# Side-chain swaps in a nanobody against a STAS domain protein

The target is a STAS domain-containing protein from Nocardiaceae.

Target sequence: MPMSIATMDNAVRDDEAEFRLDTIVRSDGNNILRAFGELDMSTRAEFVHGLDRLAAVSSVVTIDLSEVSFVYSGVANAIVDATYTHPGKIVIHAPARSVRMVLDVLGAGDLFVDAPGS

Starting nanobody, numbered sequentially along the chain: QVQLVESGGGLVQPGGSLRLSCAASGFTFSKYAMNWVRQPPGKGLEWVSGINSKGTSRTYADSVEGRFTIIRDNDKKMVYLQMTSLKTEDTAVYYCARENSGDDDPPGEDYTVEGQGTQVTVSS

Backbone model:
Amino acid sequence: MPMSIATMDNAVRDDEAEFRLDTIVRSDGNNILRAFGELDMSTRAEFVHGLDRLAAVSSVVTIDLSEVSFVYSGVANAIVDATYTHPGKIVIHAPARSVRMVLDVLGAGDLFVDAPGS
Amino acid sequence: QVQLVESGGGLVQPGGSLRLSCAASGFTFSKYAMNWVRQPPGKGLEWVSGINSKGTSRTYADSVEGRFTIIRDNDKKMVYLQMTSLKTEDTAVYYCARENSGDDDPPGEDYTVEGQGTQVTVSS
Repeated sequence: MPMSIATMDNAVRDDEAEFRLDTIVRSDGNNILRAFGELDMSTRAEFVHGLDRLAAVSSVVTIDLSEVSFVYSGVANAIVDATYTHPGKIVIHAPARSVRMVLDVLGAGDLFVDAPGS
Repeated sequence: QVQLVESGGGLVQPGGSLRLSCAASGFTFSKYAMNWVRQPPGKGLEWVSGINSKGTSRTYADSVEGRFTIIRDNDKKMVYLQMTSLKTEDTAVYYCARENSGDDDPPGEDYTVEGQGTQVTVSS
């Protein structure tokens, strides 16, 4: 092994802000879509697909953006569009003010919640 | 033909940890979402977790959220379930399962159990 075990562990960790979606499926249908990394043009399609699929089978979806470092306006628009496709089904947890500001400007301000899954 | 071989089960005390492994062959592993499902004693199959082909979308049942992590290694054709904070309610035979339609995002809707499974027993 030319590298230490710690170096290998760092190479597979998510400290590189890699895009990821974690979905928590709850028995009450109040499911959570937790995104990691940046929501930009390269990740938009996967994010929107995941959101639409989850919303179709959920009573409520919380979009948890607490681990998201950046939201491109095209993705924020797609979130707003999803609220019209899935009326009454989408709420947003966005603790970062910069992320909330983008979403609020685009008309999603009434959808914010203080904690995921509540 | 699809082959899935589960391993890594055993007897563990509550609060303990185990890592389950699933070795896959007979299909293009990197094109398919994968799932873990379990069968508790005397009960039907219960879906636990899924992961898409790229590993970028992971889905968990609420009962295991924060305690279990699904991981895949496409080079080694392996999927894993890292289990921590185990409870007696986690006692089951665990199976890995390929998503039937290839790569779902999120995964976990349509899968087939192929292997013999691996027994996890959480008991004091």

Every structure and binding effect described here is a computed prediction, not a measurement.

## 1. S57E

The binder's Ser57 only grazes target Leu21 and Glu46. Is S57E predicted to impair binding? Yes, it is, so the starting design remains the template on which the next variant is built.

The glutamate forms a hydrogen bond to target Thr23 and a salt bridge with target Arg53, while binder Thr56 settles against target Glu46. These contacts look favorable and don't explain the loss.

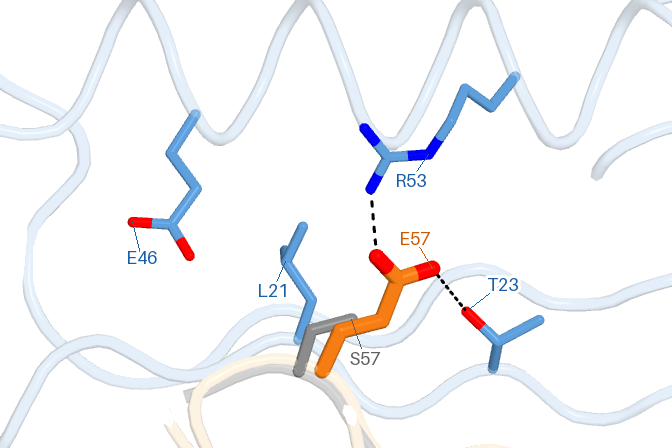
S57E, with the old side chain in gray, the new one in orange, and target Leu21, Thr23, Glu46 and Arg53 in blue. Dashes in these pictures mark polar contacts in a single prediction; the discussion ignores those that don't recur across predictions.

## 2. T56Y

Binder Thr56 pairs its backbone with that of target Leu21 and hydrogen-bonds to Glu46 on a target helix. Does T56Y improve modelled binding, or is it a liability? It brings a large improvement, and this variant becomes the template.

Tyr56 keeps the backbone bond and lies against target Phe19 and Glu46. Covering that surface with a larger, mostly nonpolar side chain is probably worth more than the threonine's hydrogen bond.

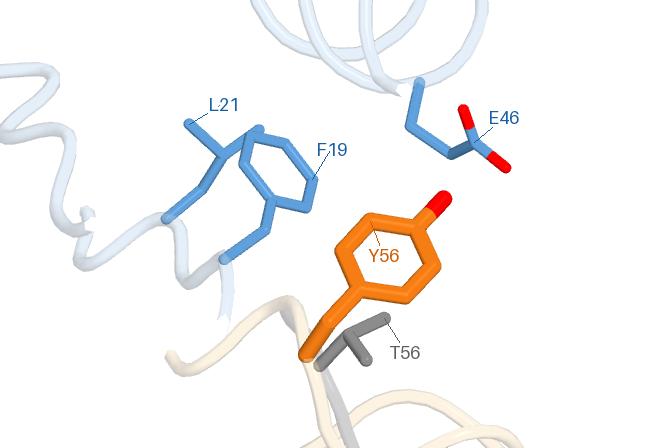
T56Y beside target Phe19, Leu21 and Glu46.

## 3. P106T

Pro106, in the binder's long CDR3 loop, makes only glancing contact with target Arg53. Is P106T neutral as far as predicted binding goes? Yes, and the template keeps its proline.

The threonine brushes target Thr23 and Leu54, and elsewhere binder Asp62 gains contact with target Ile24. Neither residue at 106 seems to engage the target enough to matter.

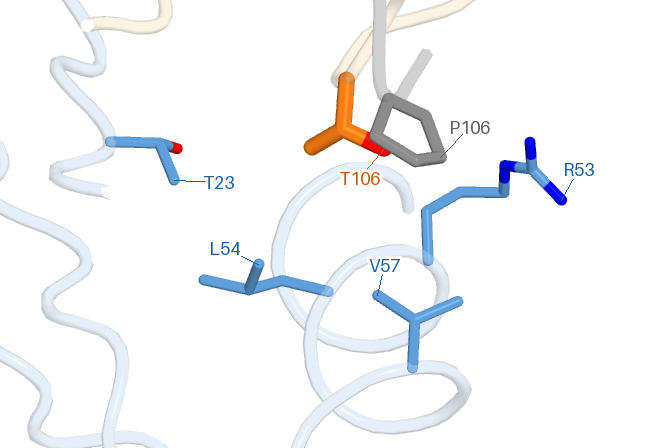
P106T with target Thr23, Arg53, Leu54 and Val57.

## 4. R58N

Binder Arg58 runs alongside a target strand, making backbone hydrogen bonds with Leu21 and Thr23. Its side chain rests against target Arg20, although both are positively charged. Is R58N a swap I'd regret ordering? Probably: predicted binding gets far worse, so Arg58 stays.

The variant has no reliable modelled pose, which leaves no new contacts to interpret. This template may depend on the arginine's packing to stay seated, despite the neighboring like charge.

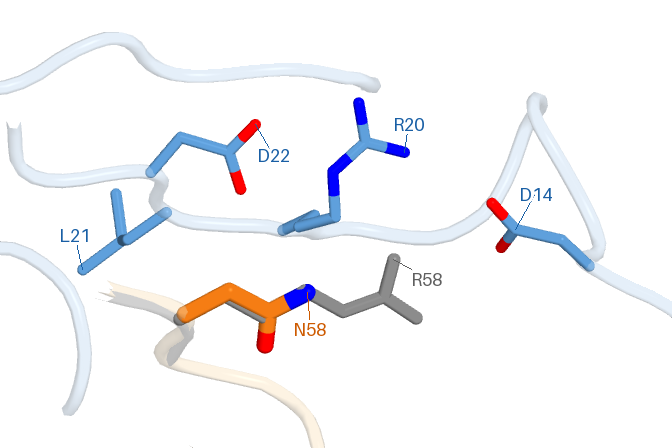
R58N laid onto the template's pose, near target Asp14, Arg20, Leu21 and Asp22.

## 5. R58E

R58E reverses the binder's charge where Arg58 meets target Arg20. Is computed binding lower or higher afterward? Much lower, and the swap is dropped.

On paper, glutamate turns a repulsion into an attraction, yet the binder can no longer be placed on the target with confidence. Target Asp22 is also nearby and might repel an acid, but the loss with uncharged asparagine suggests that more than charge is involved.

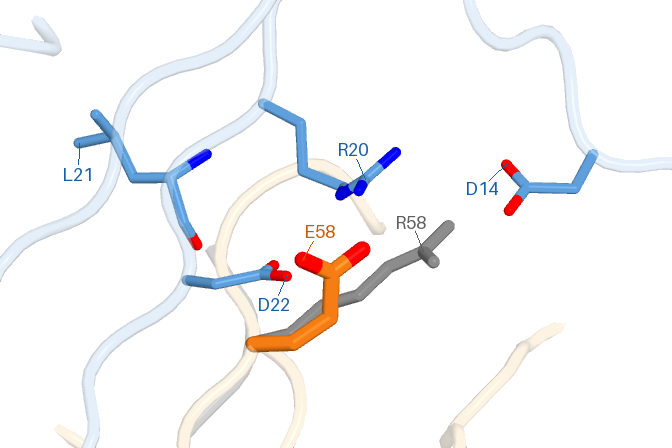
R58E overlaid on the template's pose, with target Asp14, Arg20, Leu21 and Asp22.

## 6. P106D

P106D puts an acid where binder Pro106 skims target Arg53. Does it impair predicted binding? No, binding is left intact in the model, and the template is unchanged.

Asp106 does form a salt bridge with that arginine. The attraction may only just repay the cost of drawing charged groups away from water, as often happens at a protein surface.

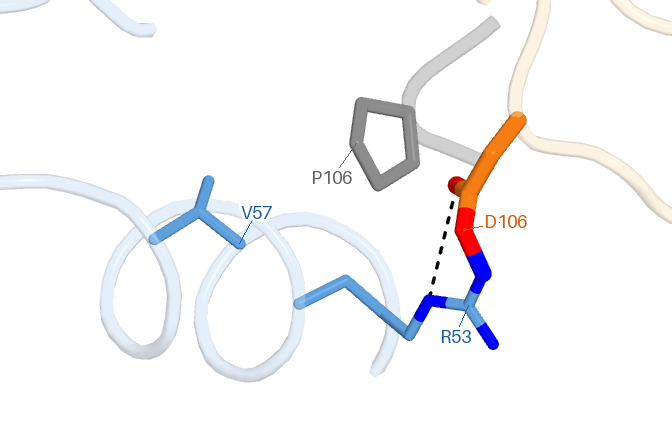
P106D near target Arg53 and Val57.

## 7. P107L

Binder Pro107 has no lasting contact with the target. Does P107L help predicted binding, or hurt it? It helps, and Leu107 joins Tyr56 in the template.

The leucine reaches Leu54 on the target's helix. A new hydrophobic contact from a previously idle position is the likely benefit, though removing a proline may also let the loop adjust.

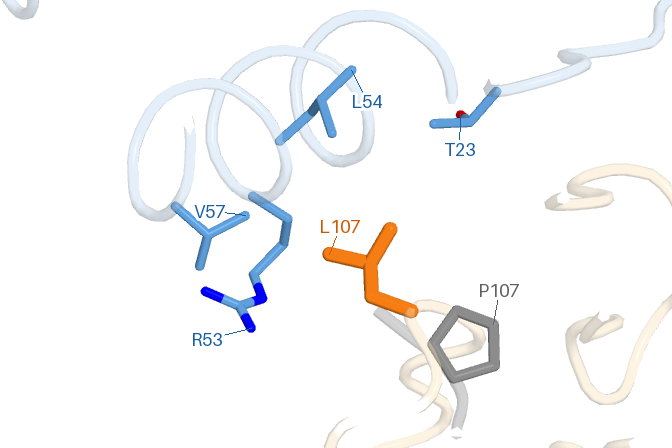
P107L alongside target Thr23, Arg53, Leu54 and Val57.

## 8. R58H

In the updated template, binder Arg58 still leans on target Arg20 and pairs with the backbone of target Leu21 and Thr23. Is R58H a neutral change for modelled binding? No, it is strongly detrimental and is not kept.

Histidine preserves those contacts and adds a hydrogen bond to target Asp22, while binder Leu107 gains contact with target Arg53. Nothing in these contacts accounts for so large a drop.

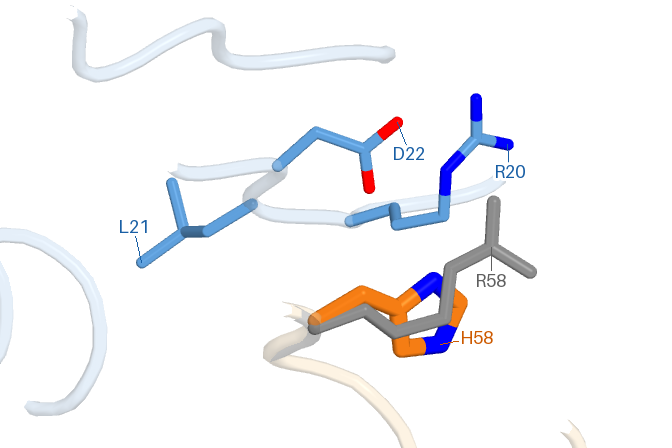
R58H with target Arg20, Leu21 and Asp22, the old binder laid onto the new pose.

## 9. R58V

R58V puts a short, branched side chain where binder Arg58 stretches along target Arg20. Would I regret ordering it? Probably, since binding is expected to be far weaker. The template holds on to arginine.

No trustworthy pose emerges for this variant. Valine generally suits strands, but in this template that preference apparently cannot replace whatever support the arginine provides.

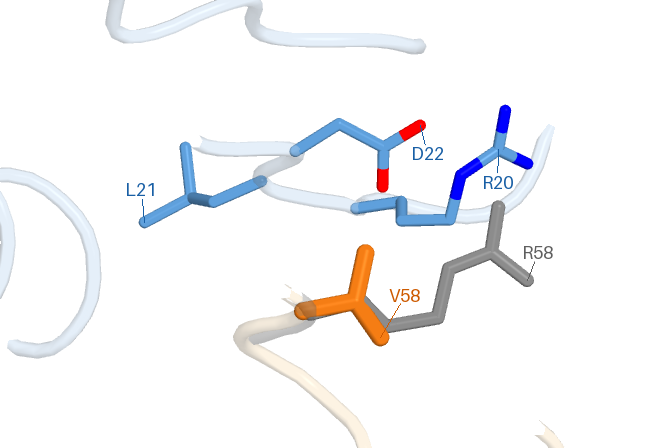
R58V placed on the template's pose, beside target Arg20, Leu21 and Asp22.

## 10. K31D

Lys31, in the binder's CDR1 loop, makes no consistent contact with the target. Is predicted binding lower or higher after K31D? Neither; it is essentially the same, and Lys31 stays.

Asp31 finds no partner either. Binder Asp105 picks up some packing against target Arg53, but the charge reversal itself is probably too far from the interface to be felt.

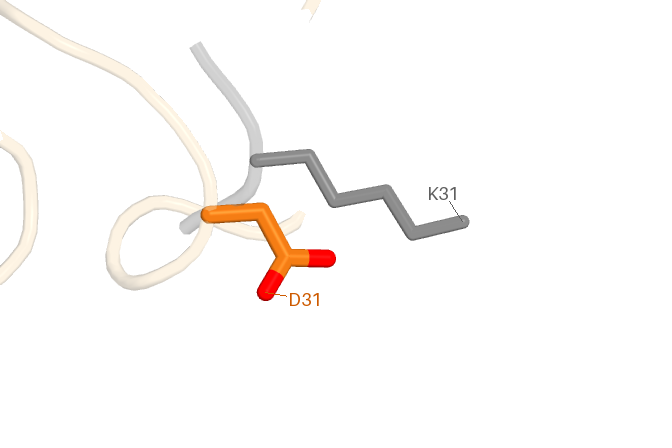
K31D, with no target residue close enough to be drawn.

## 11. D105F

Binder Asp105 forms a salt bridge with target Arg53. Does giving that up through D105F impair computed binding? No, it improves it, and Phe105 enters the template.

The ring nestles against Thr23 on the target's strand and Gly50, Arg53 and Leu54 on its helix. Glycine has no side chain, which plausibly leaves room for a large, flat group. Meanwhile, binder Asp103 gains packing and a salt bridge with target Arg53, plus a backbone-mediated hydrogen bond to target His49. The loop thus seems to add nonpolar contact while still satisfying the arginine's charge.

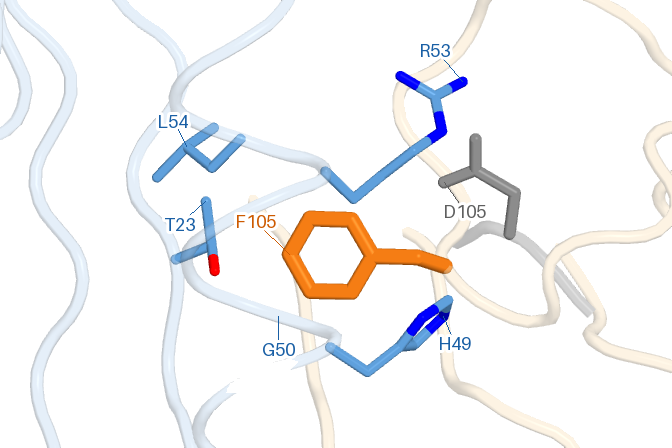
D105F among target Thr23, His49, Gly50, Arg53 and Leu54.

## 12. S57G

Binder Ser57 lightly touches target Leu21. Is S57G an asset for predicted binding, or a liability? Neither; it's neutral, and the template keeps serine.

Glycine makes the same faint contact, so the serine hydroxyl appears to contribute little. Together with S57E, this suggests that a small residue is enough here and that a longer, charged one can carry a cost.

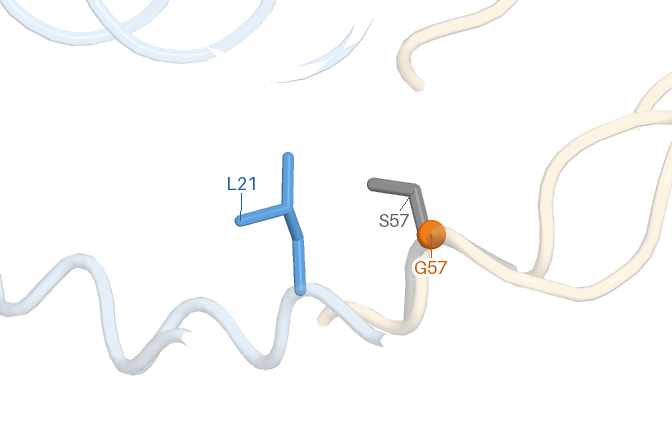
S57G next to target Leu21.

## 13. T59P

Binder Thr59 rests against target Thr23, between binder Arg58 and Tyr60, whose backbones pair with the target's strand. Is T59P neutral for modelled binding? No, it does severe harm and is discarded.

Pro59 still touches target Thr23, but binder Arg58 loses its packing against target Arg20. Binder Asp103 also trades its backbone-mediated bond to target His49 for another hydrogen bond to that residue. Proline removes the threonine's hydroxyl and amide hydrogen and restricts the backbone, which probably disturbs the binder's strand.

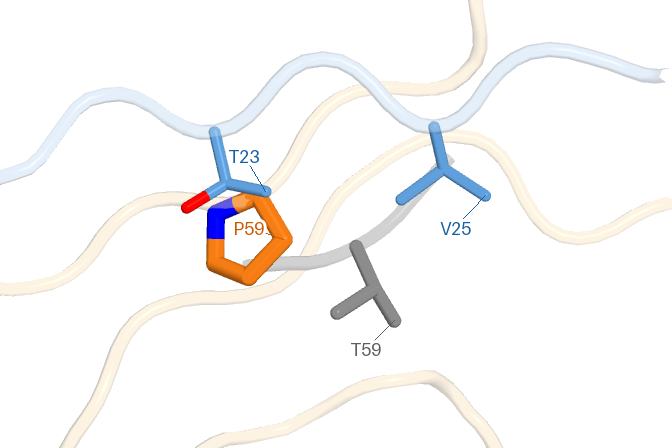
T59P with target Thr23 and Val25.

## 14. T59I

T59I keeps the branched shape of binder Thr59 at its contact with target Thr23, but replaces the hydroxyl with a larger nonpolar group. Is this an order I'd regret? Probably: predicted binding gets worse, though by less than with proline. Thr59 stays.

Ile59 maintains the local contact, but binder Trp47 loses touch with target Val25, and binder Glu65 loses its salt bridge with target Arg34. The bond from binder Asp103 to target His49 rearranges as it did with proline. Threonine's size and polarity may help seat this whole face of the nanobody.

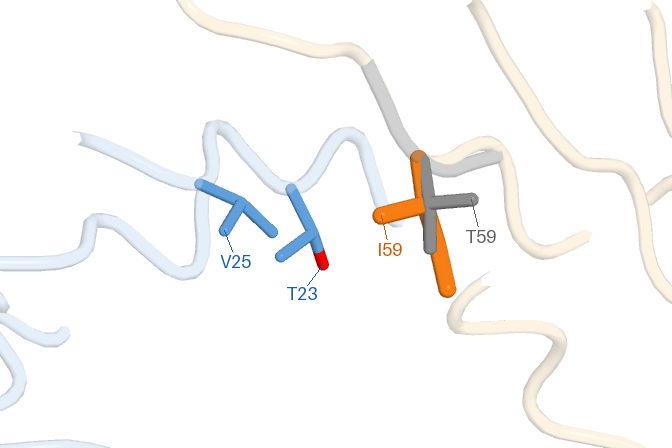
T59I near target Thr23 and Val25, with the old binder laid onto the new pose.

## 15. Y56I

Binder Tyr56 lies against target Phe19 and Glu46 and shares a backbone bond with target Leu21. Is expected binding lower or higher after Y56I? It is about the same, so tyrosine remains in the template.

Isoleucine reproduces these contacts. Elsewhere, binder Asn52 gains a hydrogen bond to target Glu46, and binder Glu109 loses a salt bridge with target Arg53. The earlier gain over threonine therefore probably reflects hydrophobic packing, with no special need for an aromatic ring.

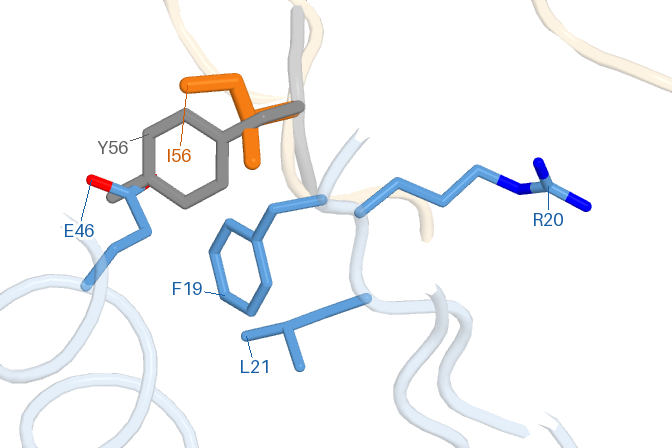
Y56I with target Phe19, Arg20, Leu21 and Glu46, the old binder overlaid on the new pose.

## 16. R58V with Phe105 present

Binder Arg58 still contacts target Arg20 and pairs with the backbone of target Leu21 and Thr23. Does R58V impair predicted binding in the current template? No, this time it is left intact. With nothing gained, the template keeps arginine.

Val58 holds the backbone bonds and sits against target Asp22. Binder Glu65 loses its salt bridge with target Arg34, and binder Asp103 again changes how it bonds to target His49. Only D105F separates this variant from variant 9, so a better-anchored CDR3 may make the binder less dependent on Arg58.

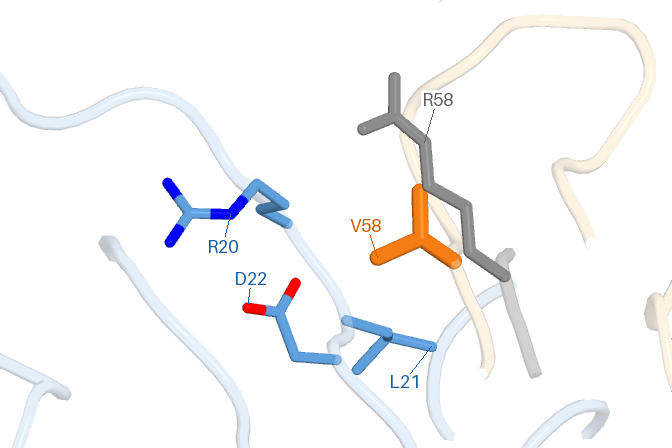
R58V in the Phe105 template, with target Arg20, Leu21 and Asp22.

## The best design

The best design carries T56Y, D105F and P107L. It is predicted to bind far better than the start, and its interface is modelled with confidence.

Final sequence: QVQLVESGGGLVQPGGSLRLSCAASGFTFSKYAMNWVRQPPGKGLEWVSGINSKGYSRTYADSVEGRFTIIRDNDKKMVYLQMTSLKTEDTAVYYCARENSGDDFPLGEDYTVEGQGTQVTVSS

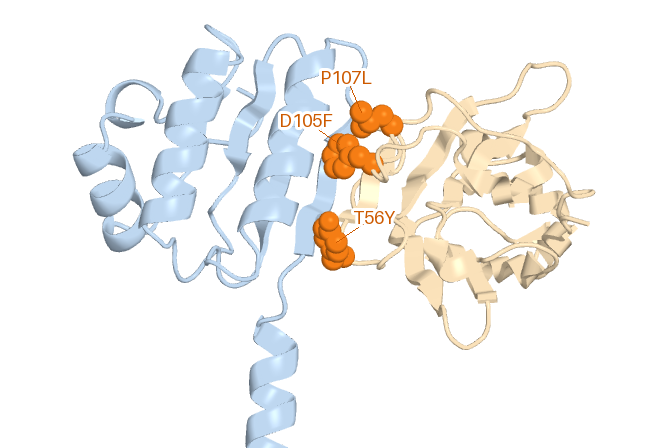
The whole final complex, with the target in pale blue, the binder in pale orange, and the side chains that differ from the start as orange spheres.

## What this target wants from a binder

The predictions favor a binder that pairs backbone to backbone with the target's strand at Leu21, Thr23 and Val25. Binder Tyr56, Arg58, Tyr60 and Asp62 supply those bonds. Alongside them, binder Trp47 covers target Val25, and binder Glu65 meets target Ile24 and Arg34.

Around that strand, the predicted gains come from hydrophobic side chains. Binder position 56 favors a sizable one against target Phe19 and Glu46, with tyrosine and isoleucine doing about equally well. Binder Phe105 spans the target's strand and helix. Binder Leu107 adds contact with the helix, at Leu54 when first introduced and at Arg53 in the final model. The binder's acidic Asp103 and Glu109 complement that same arginine.

The predictions also favor a small residue at binder position 57 and threonine at 59, where isoleucine and especially proline are best avoided. Arginine is the safest choice at 58, since valine is tolerated only once Phe105 is present. They give little reason to chase salt bridges for their own sake: a new one to target Arg53 leaves modelled binding unchanged from binder position 106 and comes with a loss from position 57.